This site asks a binder to solve a mixed chemical problem: it must cover aromatic and aliphatic side chains, many of them on loops, while satisfying the polar and charged groups scattered among them. The target is a DUF3592 domain-containing protein from Gammaproteobacteria, and the binder is a helical minibinder of 91 residues.

Target sequence: MLAIIFSSDAFAGYNANFDGKVKRVITYTYSTQILIEVENQPTSHPECTVFGLMVIDPDTPDNIRQLVLTRLMTAYATGEVVTIGYDNKGSCVNGRMKVFRVG

Starting binder: SEEKRKYAKAMGKLQPEIKKLVEKYGKKDPEKLREELVKAILKHLKTVDMLKAFLAELENEKKTGESAYDADDLEQIIKATEEAIEIKKKQ

All structures and outcomes here are predictions from a model, and none has been checked by experiment.

In the starting design, binder helix 1 lies against target T43, T49, F51 and G52 and forms a salt bridge with target E37. Helix 3 meets target T49 and V50, and the loop after it reaches target R24, Y28, Y30, S31, Q33, L53 and R96. Each trial makes substitutions in the reference, meaning the best design so far, and is compared with it.

## Trial 1: position 19

Q: What does K19->W do in binder helix 1?

A: It is computed to be strongly unfavorable. Binder K19 forms the salt bridge with target E37, and with tryptophan there the binder cannot be placed reliably on the target. A bulky, neutral ring cannot replace the charge pairing, which probably contributes to the loss.

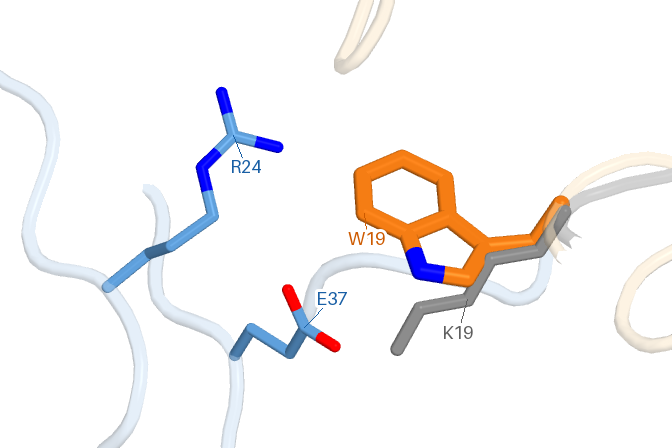
K19->W is overlaid on the reference pose near target R24 and E37, with the old side chain in gray, the new one in orange and target residues in blue. Only one of the repeated predictions is pictured each time, with dashes for its possible hydrogen bonds; the text counts only contacts that most of the models share.

## Trial 2: position 15

Q: How does Q15->R, a turn away on the same helix, compare?

A: It ranks far lower. Binder Q15 rests against target F51 and G52, whereas the arginine variant has no dependable binding geometry. An aromatic ring and a glycine may leave too little room for a longer side chain, and neither offers a countercharge.

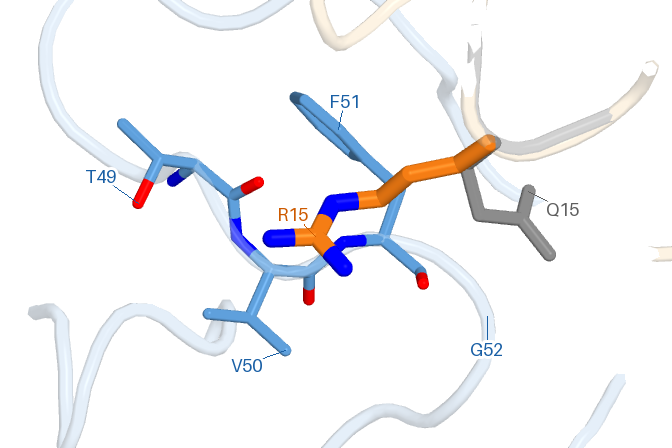
Q15->R is overlaid on the reference pose beside target T49, V50, F51 and G52.

## Trial 3: position 66

Q: What follows from E66->Q in the binder loop?

A: This is a predicted gain, and the variant becomes the reference. Like the glutamate, Q66 lies against target Y28, hydrogen-bonds to target Q33 and keeps a backbone hydrogen bond with target R96. It gives up the bond to target S31 and the packing against Q33, while the backbone bond to target Y30 passes from binder G65 to T64. A neutral amide may cost less to bury than a carboxylate, though the shift in the backbone bond could also matter.

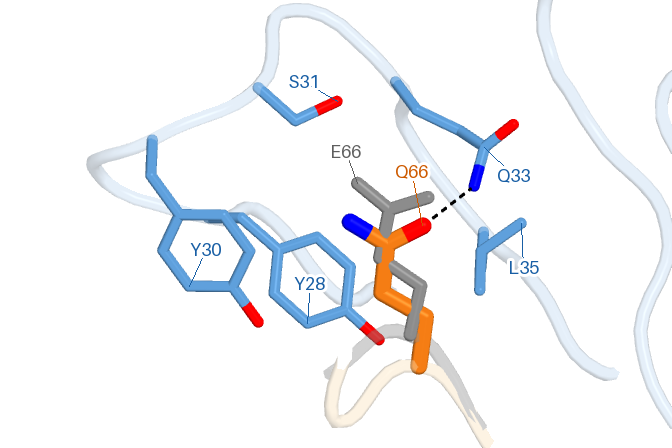
E66->Q is shown among target Y28, Y30, S31, Q33 and L35.

## Trial 4: positions 19 and 64

Q: How does the design fare with K19->N + T64->G?

A: The pair brings a large predicted loss. In the reference, binder K19 pairs with target E37, and binder T64, at the end of helix 3, makes a backbone bond to target Y30. The variant has no reliable placement. Asparagine lacks lysine's charge and reach, and glycine may loosen the helix end, but the two effects cannot be separated.

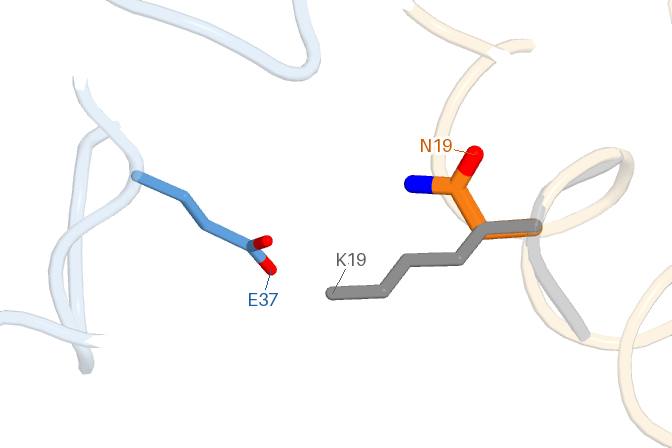
K19->N is overlaid on the reference pose next to target E37.

## Trial 5: positions 12 and 16

Q: What happens with G12->T + P16->H in helix 1?

A: The variant ranks far below the reference. Binder G12 only grazes target T43 and F51, and binder P16 sits against T43. With both enlarged, the arrangement of the complex becomes uncertain. Crowding is a plausible cause, and either substitution could be responsible.

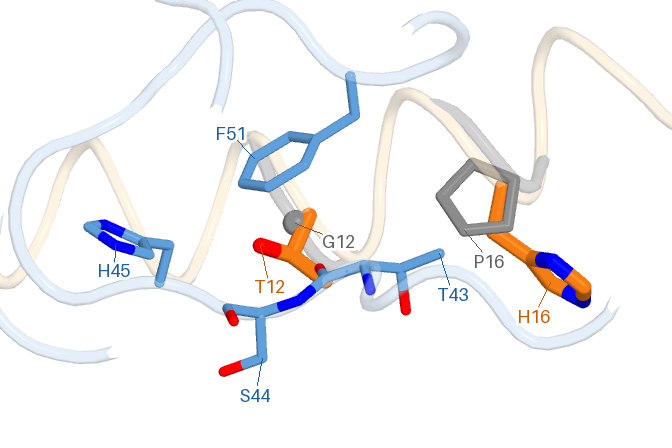
G12->T + P16->H is overlaid on the reference pose near target T43, S44, H45 and F51.

## Trial 6: position 16

Q: What does P16->L do as a single substitution?

A: It is computed to be highly unfavorable. The proline's contact with target T43 gives way to a complex that cannot be modelled with confidence. Leucine usually suits a helix better, so the result suggests that proline's compact ring, or the backbone shape it imposes, matters here.

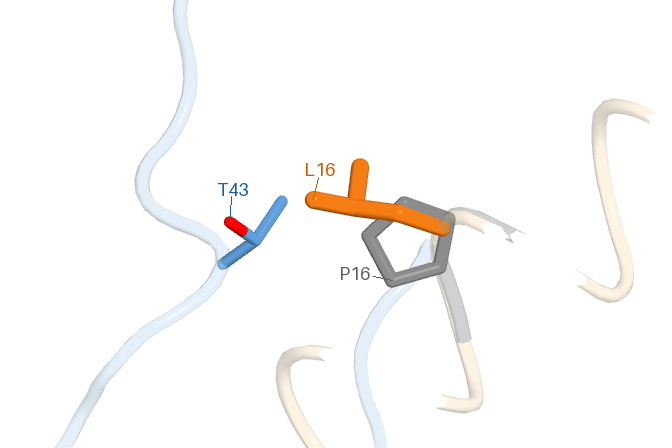
P16->L is overlaid on the reference pose beside target T43.

## Trial 7: position 8

Q: How does helix 1 respond to A8->Q?

A: The predicted loss is large. The methyl group of binder A8 nestles against target E47, and the glutamine variant finds no well-defined position on the target. The helix may pass too close to this target loop to admit a longer side chain.

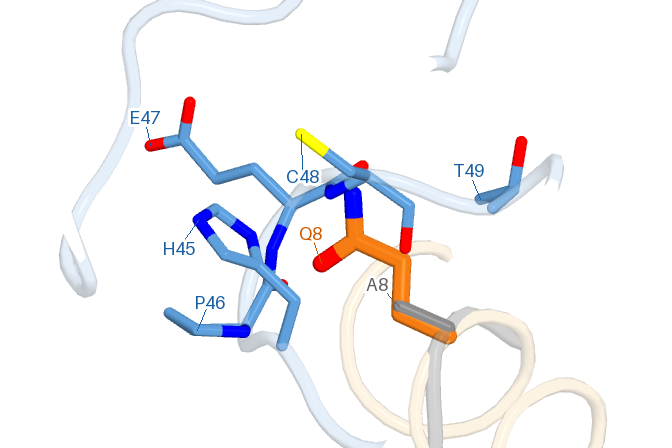
A8->Q is overlaid on the reference pose along the target loop from H45 to T49.

## Trial 8: positions 61 and 68

Q: What is the effect of E61->R + A68->S?

A: Together they rank much lower. Binder E61 lies at the edge of contact with target V50 and R96, while binder A68 makes a backbone bond to target R24 and fits against target G52 and L53. The variant's placement is uncertain. Arginine could repel R96, and serine could put a hydroxyl against a nonpolar surface, but neither is tested alone.

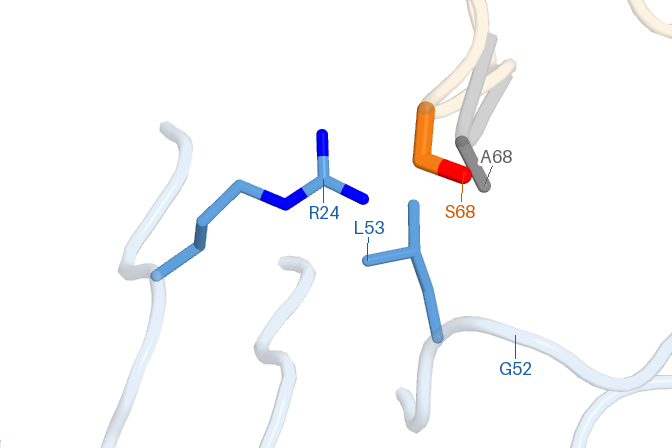
A68->S is overlaid on the reference pose near target R24, G52 and L53.

## Trial 9: position 57

Q: Where does E57->W, in helix 3, rank?

A: It ranks far lower. Binder E57 hydrogen-bonds to target T49 and leans on target V50, and no trustworthy contacts can be assigned to the tryptophan. Its rigid ring system may be too large for a space that a flexible glutamate fits.

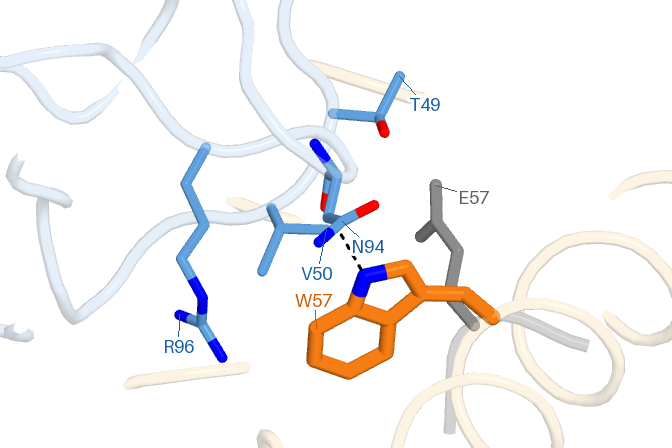
E57->W is shown with target T49, V50, N94 and R96.

## Trial 10: position 5

Q: What comes of R5->K, near the start of helix 1?

A: The ranking is essentially unchanged, and the reference keeps R5. Both side chains only brush target P46, so exchanging one positive residue for another at this rim appears to matter little.

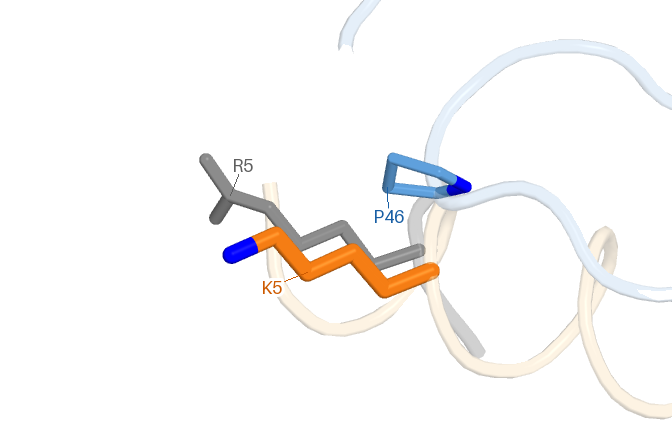
R5->K is shown beside target P46.

## Trial 11: position 61

Q: How does E61->Q in helix 3 fare?

A: It is computed to be favorable, and Q61 joins Q66 in the reference. Like the glutamate, it makes only glancing contact with target V50 and R96, and elsewhere binder E57 loses its hydrogen bond to target T49. These contacts do not explain the gain, though they suggest that this hydrogen bond is dispensable.

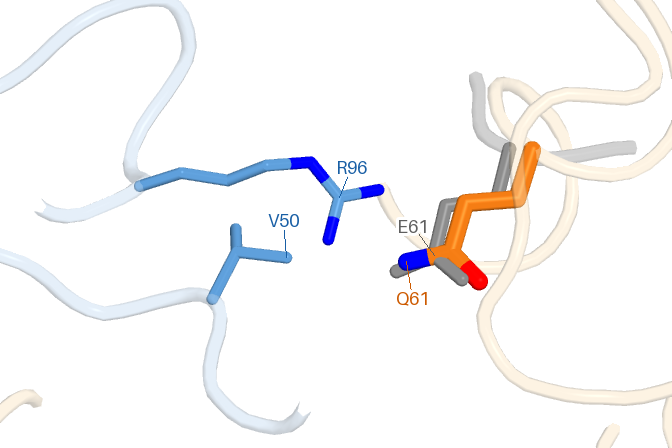
E61->Q is shown near target V50 and R96.

## Trial 12: position 68

Q: What does A68->K do in the binder loop?

A: It causes a large predicted loss. Binder A68 touches target L53 and makes a backbone bond to target R24, whereas the lysine variant has no convincing fit to the target. Lysine could in principle make the same backbone bond, so its length, or its positive charge near R24, is the likelier problem.

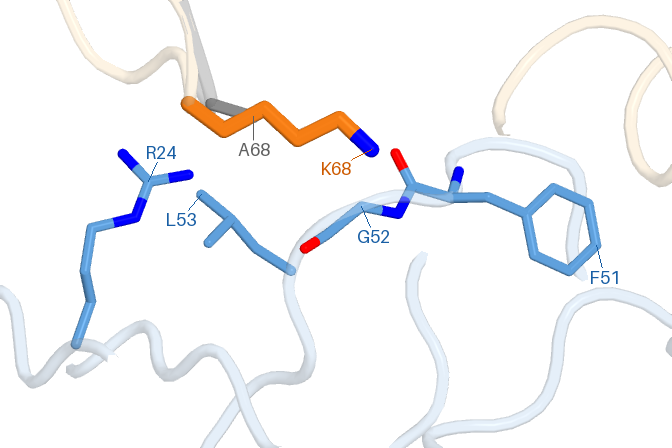
A68->K is overlaid on the reference pose among target R24, F51, G52 and L53.

## Trial 13: position 11

Q: What is the outcome of M11->W in helix 1?

A: It is computed to be strongly unfavorable. Binder M11 contacts both target T49 and F51, but tryptophan keeps only T49. Binder Y7 also loses touch with T49, while binder R5 settles against target P46. The larger ring seems to displace the helix from its seat on this loop.

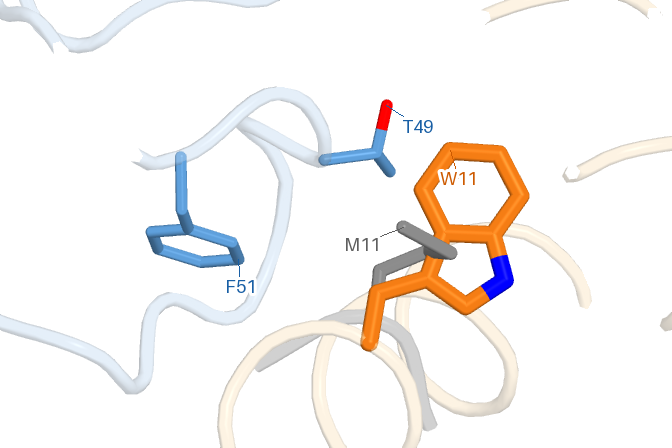
M11->W is shown with target T49 and F51.

## Trial 14: position 66

Q: How does Q66->L compare with the reference?

A: It ranks much lower. Leucine keeps the contact with target Y28 and the backbone bond to target R96, and it also touches target S31, but it cannot make glutamine's hydrogen bond to target Q33. The backbone bond to target Y30 moves from binder T64 back to G65. A purely nonpolar side chain probably leaves the polar groups here poorly satisfied.

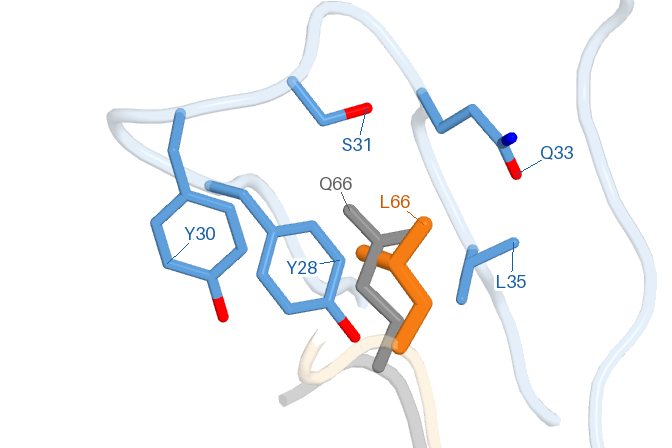
Q66->L is shown among target Y28, Y30, S31, Q33 and L35.

## Trial 15: positions 27 and 66

Q: What happens with K27->G + Q66->Y, both in binder loops?

A: The pair ranks higher, and both substitutions enter the reference. Where glutamine touches target Y28 and bonds to target Q33, tyrosine lies against target Y28, Y30 and Q33 and hydrogen-bonds to target S31. The backbone bond to target R96 persists, and binder G65 gains one to Y28. Binder position 27 has no lasting target contact before or after. An aromatic ring with a polar tip is thus a plausible source of the gain, but a contribution from G27 cannot be excluded.

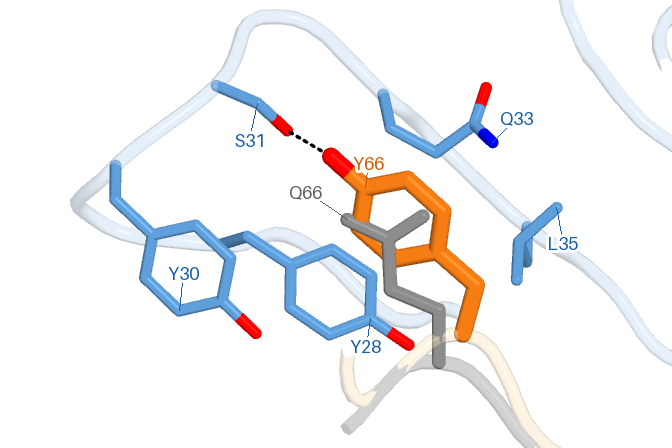
Q66->Y is shown among target Y28, Y30, S31, Q33 and L35.

## Trial 16: position 11

Q: What does M11->L do in helix 1?

A: It is a predicted loss, so M11 stays. Leucine touches target T49 and F51 just as methionine does, and the contacts alone do not account for the difference. The unbranched, flexible methionine may follow this surface more closely.

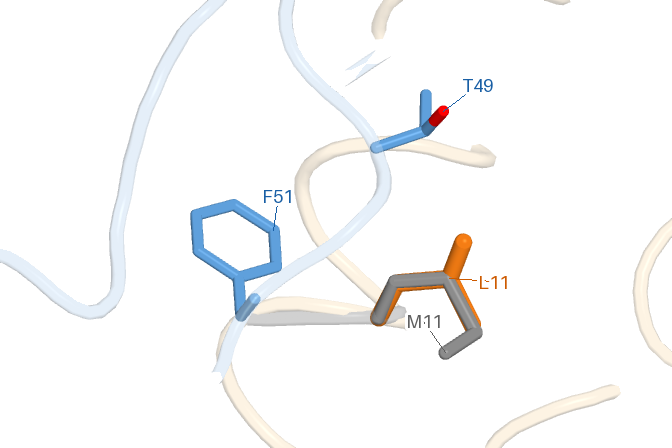
M11->L is shown with target T49 and F51.

## What this target wants from a binder

The best design carries K27->G + E61->Q + E66->Y. It ranks far higher than the start, and its interface is predicted with confidence.

Final binder: SEEKRKYAKAMGKLQPEIKKLVEKYGGKDPEKLREELVKAILKHLKTVDMLKAFLAELENQKKTGYSAYDADDLEQIIKATEEAIEIKKKQ

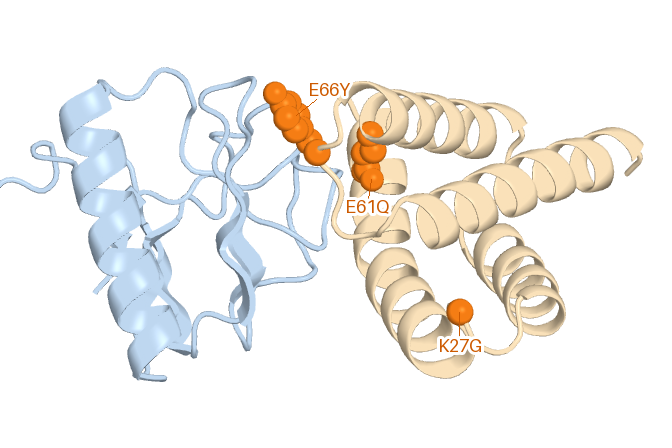
The whole final complex is shown with the target in pale blue, the binder in pale orange and the side chains that differ from the start as orange spheres.

Along binder helix 1, the predictions favor a close fit: Y7 against target T49, a small A8 against target E47, a flexible M11 across target T49 and F51, a neutral Q15 on target F51 and G52, and a compact P16 on target T43. They also favor a positive K19 paired with target E37, even though target K23 places a like charge nearby.

In binder helix 3, they favor keeping E57 against target V50 and placing a neutral glutamine at position 61. Binder T64, G65, Y66 and A68 make backbone hydrogen bonds to target Y30, Y28, R96 and R24, respectively. Binder position 66 does best with an uncharged side chain that can both pack and hydrogen-bond, as tyrosine does in the best design, and position 68 with a small alanine beside target L53.

The predictions argue against added bulk at binder positions 8, 11, 16 and 57, long positive side chains at 15 and 68, loss of the charge at 19, and leucine at 11 or 66.